Target, a YbjN domain-containing protein: MIFATALFAWLTLAGTPDAREEAIRSTQGDVEGYAYDTNVGLRRNGVTWGIVDAVGAGRCRTKFLLEEDHAVTVDWSAVTGVRGVKYEVELLARKPADTVAFELDLEDQARNFGEVFAYLVDACRG

Starting nanobody: QVQLVESGGGPVEAGGSLRLSCAASGRALSIVAMAWFRQAPGKEREFLSVLGRFSDSASIADSVKGRFTMSRDPAKITVYLQMNGLKPEDTAVYYCAAATRKPARLSDLSESDYDWGQGTQVTVSS

The predicted pose of the binder on its target:
């Protein structure tokens, strides 16, 4: 599933610099909470690990803590697109090899993650 | 609660092979990891292997590395323990276990974090 239409509606809501920074902080917090509370995997370089936790790593940066002491840090300002397909959400990058994917158990979970990710990516670009 | 049913145990000659299965039911979508343990008479329960729900590869205890491998079915509700090169010292009750609490590392899971199956007996004759 592609989440483009929801993305446009969200883009128009973060109009001022202070409101935008608050939206970034709040949405990074939501990502951290969802990643902790949801059974979700992260795939990078063809390998998938379960997400154990997620923590802030500065403005527009989230560090996902994975099983077996692996970790991936996402710079939301460097994400070029968010693509949802069934049970997965991809964070696209300029180099295809830098793309990461989130694997969920349910399509509704993937849709919800995709919507939150898309909002954060847009807020972080400007 | 998660219910676990092991199968595939039985008598086998030294040098032989067995494949144990464990099927999860109940709140199986809440499982974050599944594991195999064994307990020989008069000994403490011994960790053998653990596989995170989204992980591509299992951790295997050094004592059985190279002989035992853990895998799961595509639907992620059944896990397997393939046991090759069996020895009389492998004689034990083999337990399947499932965890629903996310740890910082899978190795941090303690016995109290798991729901346990009934066990299946493996007896290796010389």

The target site combined a loop at T38 to V40, strands carrying W49 and V52, and two acidic patches, E67 to D69 and E103 with D105. Numbering runs sequentially along each chain, not by an antibody scheme. Nothing was measured experimentally: both structures and binding effects were computed.

Each mutant was made from the template, the best design so far, beginning with the starting nanobody.

## Mutant 1: position 55

With S to W at position 55, in CDR2, the nanobody was predicted to bind worse. The serine had rested against target W49 and hydrogen-bonded to E67. The mutant had no reliable pose, but tryptophan was probably too bulky to replace that small hydroxyl group.

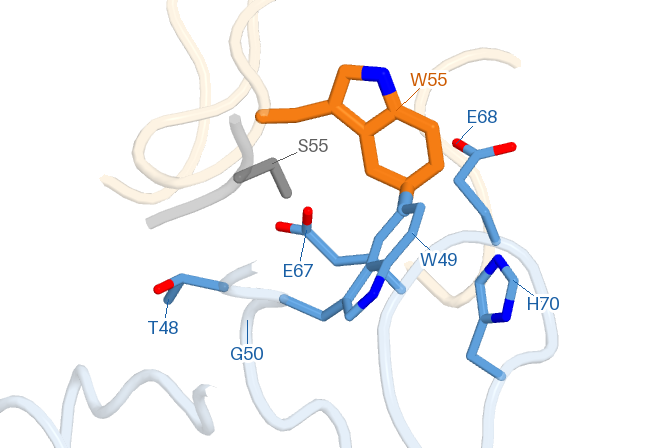
S to W at position 55 near target W49 and E67, with the old side chain gray, the new one orange and target residues blue. In every panel, a dashed line is a polar contact in that particular model; a bond that most other predictions lack is treated as absent in the text.

## Mutant 2: positions 31, 55 and 56

Swapping I to L at position 31, S to R at position 55 and D to E at position 56 put the mutant far behind in the prediction. Binder I31 had made a backbone hydrogen bond to target N39, while D56 bonded to the backbone of target T48. Longer side chains at 55 and 56 may have spoiled a close fit, though the pose was uncertain and no swap was isolated.

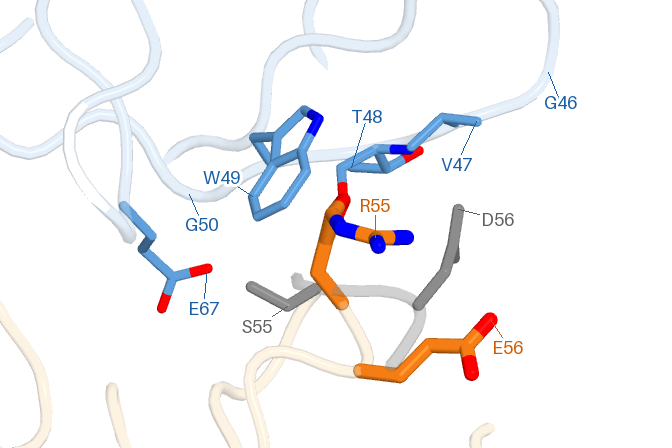
S to R at position 55 and D to E at position 56, beside target T48, W49 and E67.

## Mutant 3: position 59

S to E at position 59 made binding less likely, by the model. The serine had only grazed target E68. No dependable pose emerged, but repulsion between the two glutamates was a plausible cause.

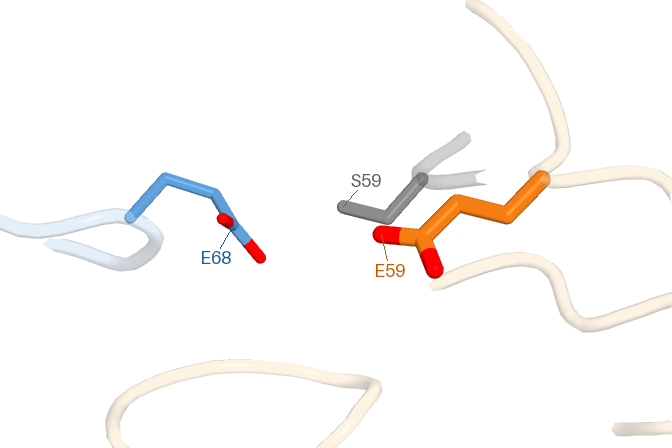
S to E at position 59, next to target E68.

## Mutant 4: position 54

F to G at position 54 came out behind in the prediction. The ring had lain against target N39, V40, G41 and E103. Glycine presumably left that space empty and loosened CDR2, and the mutant could not be placed with confidence.

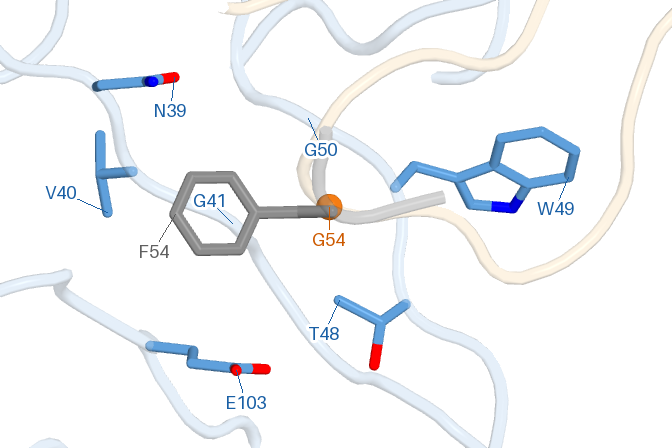
F to G at position 54, overlaid on the template pose by target N39, V40, G41 and E103.

## Mutant 5: positions 54 and 106

Together, F to E at position 54 and L to Y at position 106 were predicted to bind far worse. The first traded the ring for a negative charge near target E103, and the second enlarged a CDR3 side chain that had leaned on target E67. Either could have hurt, and the pose was unresolved.

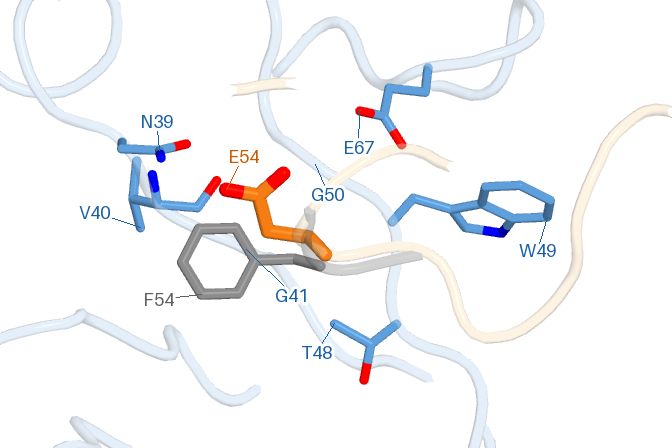
F to E at position 54, overlaid on the template pose near target N39, V40 and G41.

## Mutant 6: position 54

The mutant with F to H at position 54 was predicted to bind better and became the template. Histidine kept the old ring's packing and also reached target L104. It hydrogen-bonded to target E103, D105 and the N39 backbone, and its own backbone paired with target G50. Binder R53, already salt-bridged to target D105, now packed against that residue and N39. A ring with polar nitrogens seemed to suit this acid-edged surface better than a hydrocarbon one.

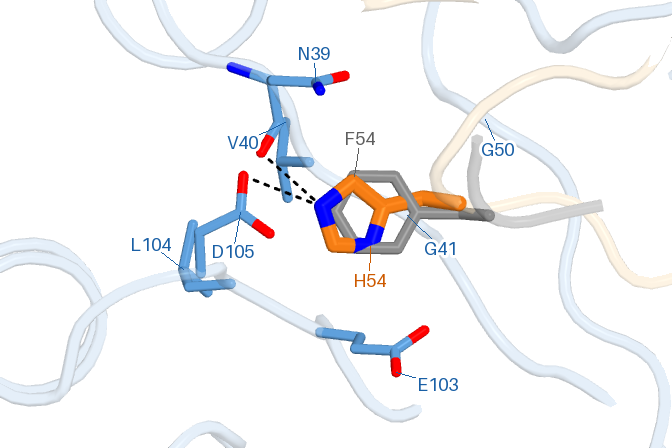
F to H at position 54, among target N39, G50, E103 and D105.

## Mutant 7: positions 32, 57 and 104

V to P at position 32, S to Y at position 57 and A to G at position 104 came out ahead in the prediction, and all were carried forward. The proline touched the target only lightly. The tyrosine covered target V47 as well as W49, plausibly burying more hydrophobic surface. Backbone hydrogen bonds appeared from binder G104 and L106 to target E68, and from binder L29 to target N39, while H54 lost its bond to target E103. No single swap could be credited.

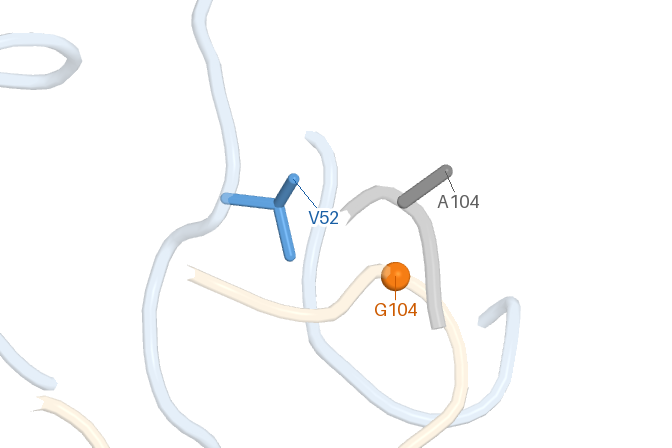
A to G at position 104 near target V52, with the old binder overlaid on the new pose.

## Mutant 8: position 102

By the model, K to L at position 102, in CDR3, made binding far less likely. The lysine had packed against target V52 and hydrogen-bonded to the backbone of A35, Y36, T38 and I51. Leucine has no amino group to offer those carbonyls, which probably explained the lack of a settled pose.

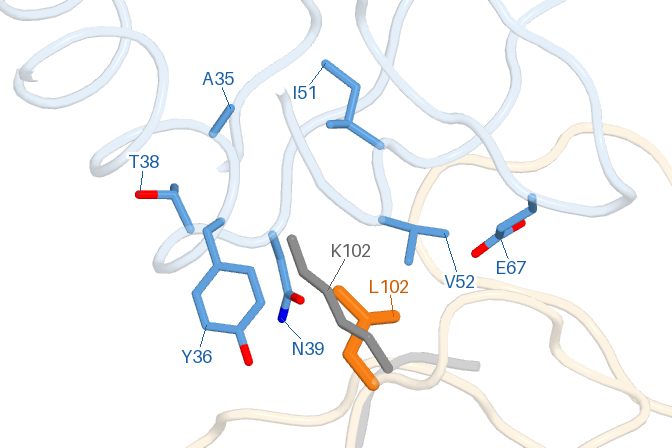
K to L at position 102, overlaid on the template pose by target A35, Y36, T38 and I51.

## Mutant 9: positions 29, 54 and 105

Combining L to D at position 29, H to N at position 54 and R to S at position 105 gave far worse predicted binding. Binder L29 had packed against target D105 and L106, and binder R105 had formed a salt bridge with target D69. With no trustworthy pose, the suspects were an acid placed beside an acid, the missing ring and the lost positive charge.

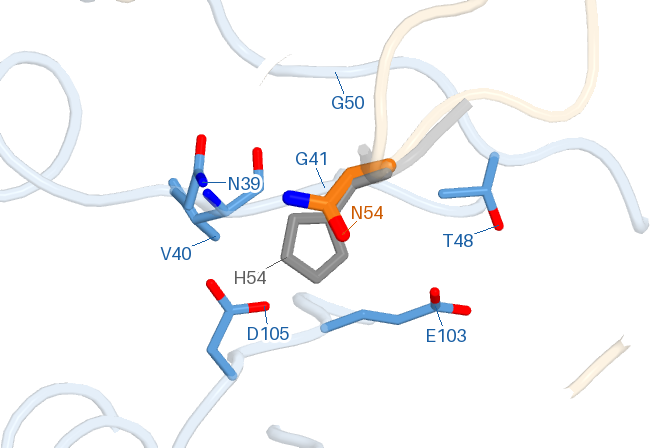
H to N at position 54, near target N39, E103 and D105.

## Mutant 10: positions 31, 32 and 57

The prediction put I to G at position 31, P to I at position 32 and Y to F at position 57 far behind. Both CDR1 residues had merely brushed the target, and phenylalanine retained the ring that had covered target V47 and W49. The old contacts did not explain so large a drop, and the new pose was uncertain.

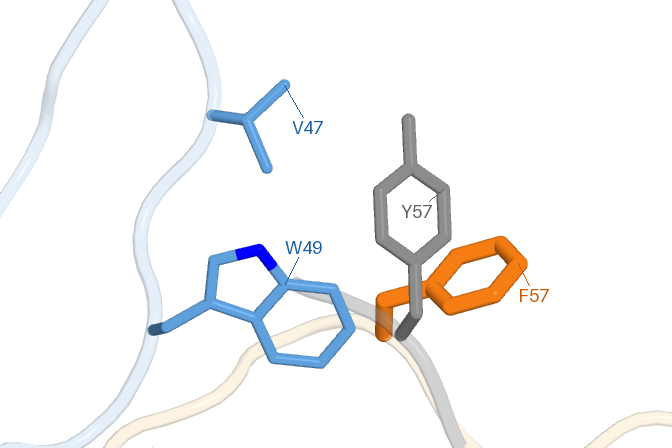
Y to F at position 57, overlaid on the template pose by target V47 and W49.

## Mutant 11: position 102

With K to T at position 102, the design was predicted to bind far worse. No clear pose was found. Although polar, threonine was probably too short to reach the target carbonyls that had surrounded the lysine's tip.

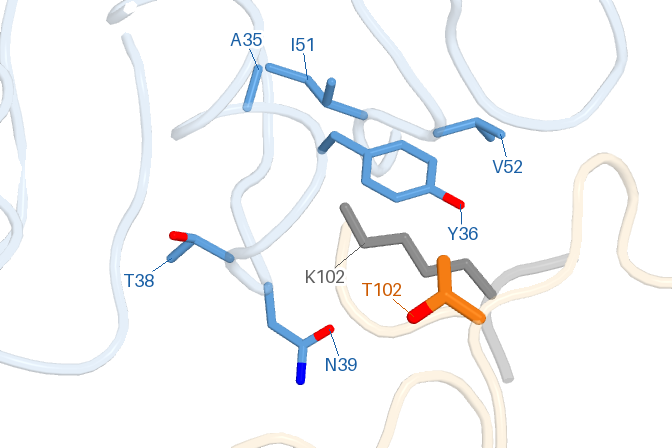
K to T at position 102, overlaid on the template pose near target A35, T38 and I51.

## Mutant 12: positions 54, 57 and 104

Reverting H to F at position 54, Y to S at position 57 and G to A at position 104 left the mutant far less likely to bind, by the model. Phenylalanine still packed but made none of histidine's hydrogen bonds, and the serine found no steady contact. Binder L29 lost its contacts with target N39 and D105, and R53 its packing against N39. Alanine kept the backbone bond to target E68, so that bond did not require glycine.

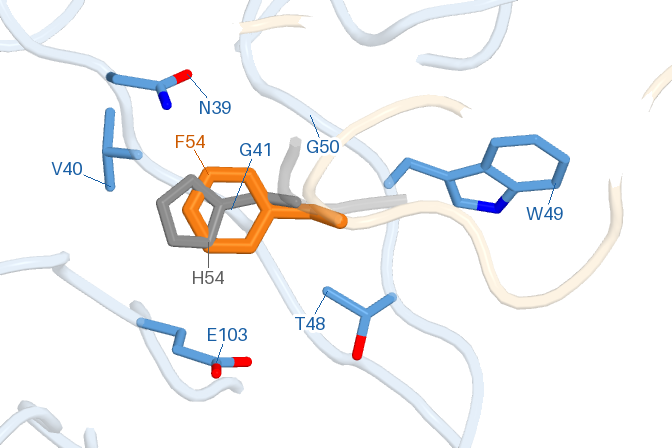
H to F at position 54, against target N39, V40, G41 and E103.

## Mutant 13: positions 53 and 102

R to N at position 53 with K to N at position 102 came out far behind in the prediction. Two positive charges went, one paired with target D105 and one held among the backbone carbonyls. The pose was unreliable, and the earlier lysine swaps suggested that losing K102 alone could have been enough.

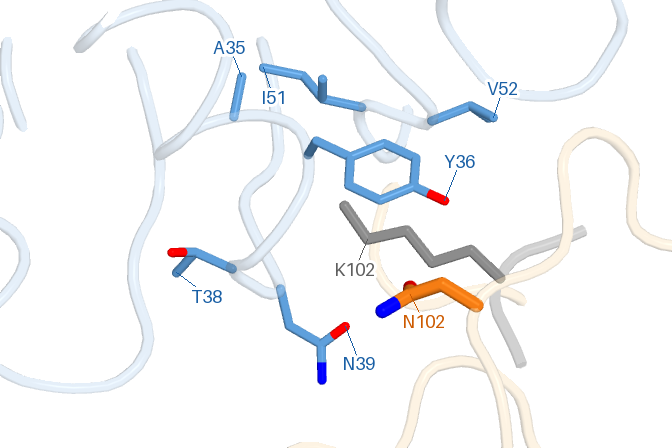
K to N at position 102, overlaid on the template pose by target A35, Y36, T38 and I51.

## Mutant 14: position 55

Predicted binding was far worse after S to A at position 55. Without the hydroxyl, the hydrogen bond to target E67 disappeared. Binder H54 also lost its backbone bond to target G50, and Y57 came off target W49, suggesting that the serine helped seat this stretch of CDR2.

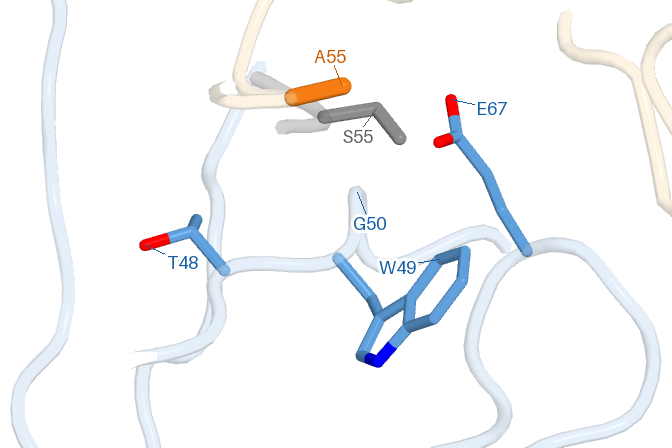
S to A at position 55, near target T48, W49, G50 and E67.

## Mutant 15: position 103

P to V at position 103 made binding more likely, by the model, and entered the template. Both residues only skimmed target V52 and E67, so their own contacts did not explain the gain. Elsewhere, binder H54 regained its bond to target E103, and S55 replaced H54 in bonding to the target G50 backbone. Removing proline's constraint may have let the loops resettle.

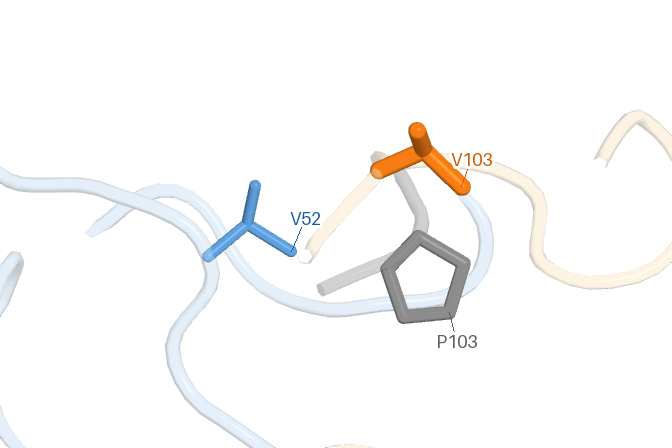
P to V at position 103, beside target V52.

## Mutant 16: positions 103 and 104

V to S at position 103 with G to D at position 104 came out ahead in the prediction, and both were kept. The serine stayed peripheral. The aspartate preserved the backbone bond to target E68 but sat near the like charge of D69, and binder L106 lost its bond to E68. These contacts did not account for the improvement.

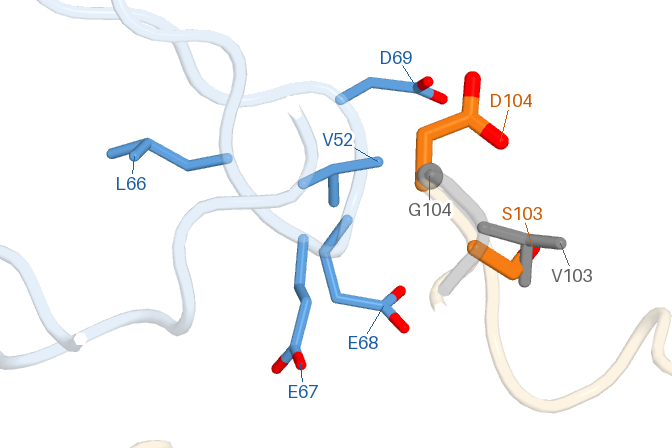
V to S at position 103 and G to D at position 104, near target V52 and E67 to D69.

## Mutant 17: position 103

S to K at position 103 came out about level in the prediction, so the template kept serine. Like serine, lysine made only glancing contact with target V52 and E67, and its charge brought no salt bridge.

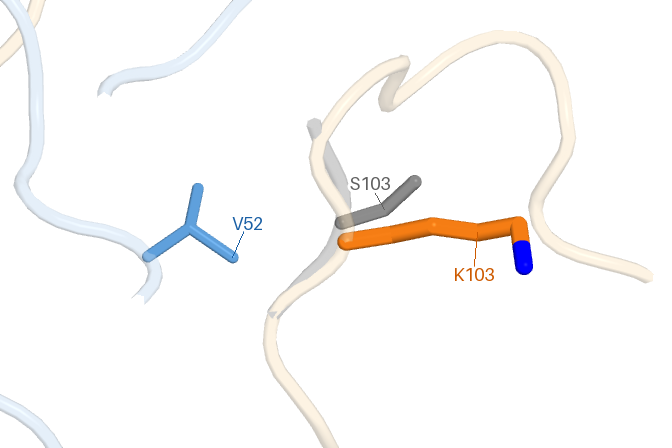
S to K at position 103, beside target V52.

## Mutant 18: position 54

The mutant carrying H to K at position 54 was predicted to bind far worse. Histidine had combined broad packing with hydrogen bonds to target N39, E103 and D105. Lysine yielded no convincing pose, suggesting that a positive charge could not replace the ring's shape, even beside two acids.

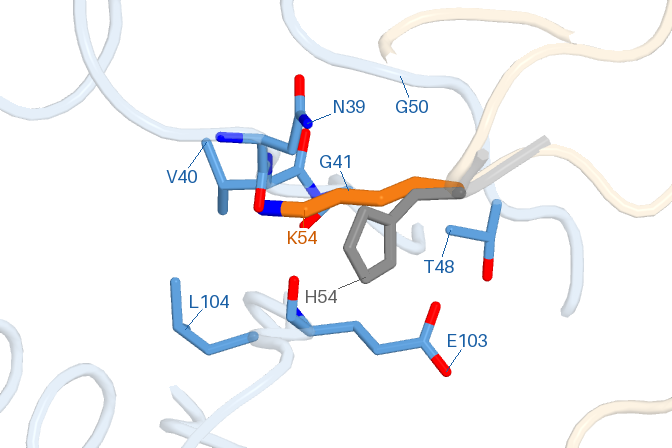
H to K at position 54, overlaid on the template pose by target N39, V40, G41 and E103.

## The final design

The best design was mutant 16, predicted to bind far better than the start. It carried P32, H54, Y57, S103 and D104, and its interface was modelled with confidence.

Final sequence: QVQLVESGGGPVEAGGSLRLSCAASGRALSIPAMAWFRQAPGKEREFLSVLGRHSDYASIADSVKGRFTMSRDPAKITVYLQMNGLKPEDTAVYYCAAATRKSDRLSDLSESDYDWGQGTQVTVSS

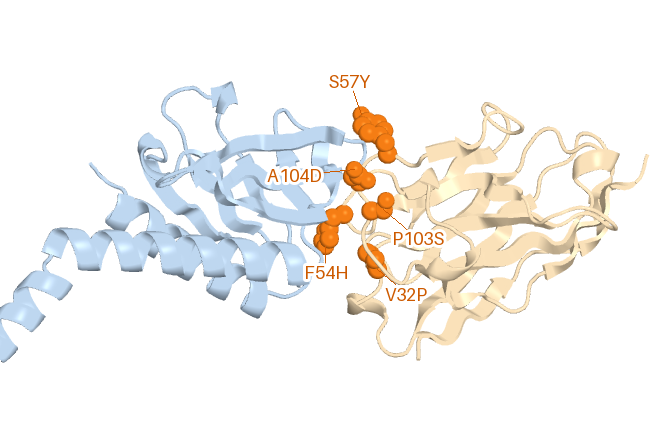
The final complex, with the target pale blue, the binder pale orange and side chains that differ from the start as orange spheres.

## What the target wants

The predictions favored lysine at binder position 102, reaching a cluster of target backbone carbonyls, histidine at 54, supplying both ring packing and hydrogen bonds, and serine at 55, offering a small hydroxyl to target E67.

Supporting residues, never tested alone, included binder Y57 over target V47 and W49, D56 along target T48 and L29 against target D105 and L106. Binder R53, framework K76 and R105 formed salt bridges with the acidic patches. Position 103 accepted varied side chains, and 104 made its bond through the backbone.

The predictions argued against replacing K102, removing the ring at 54, and either enlarging S55 or dropping its hydroxyl. New acids beside target acids generally accompanied losses, though the mutant with D104 was an exception.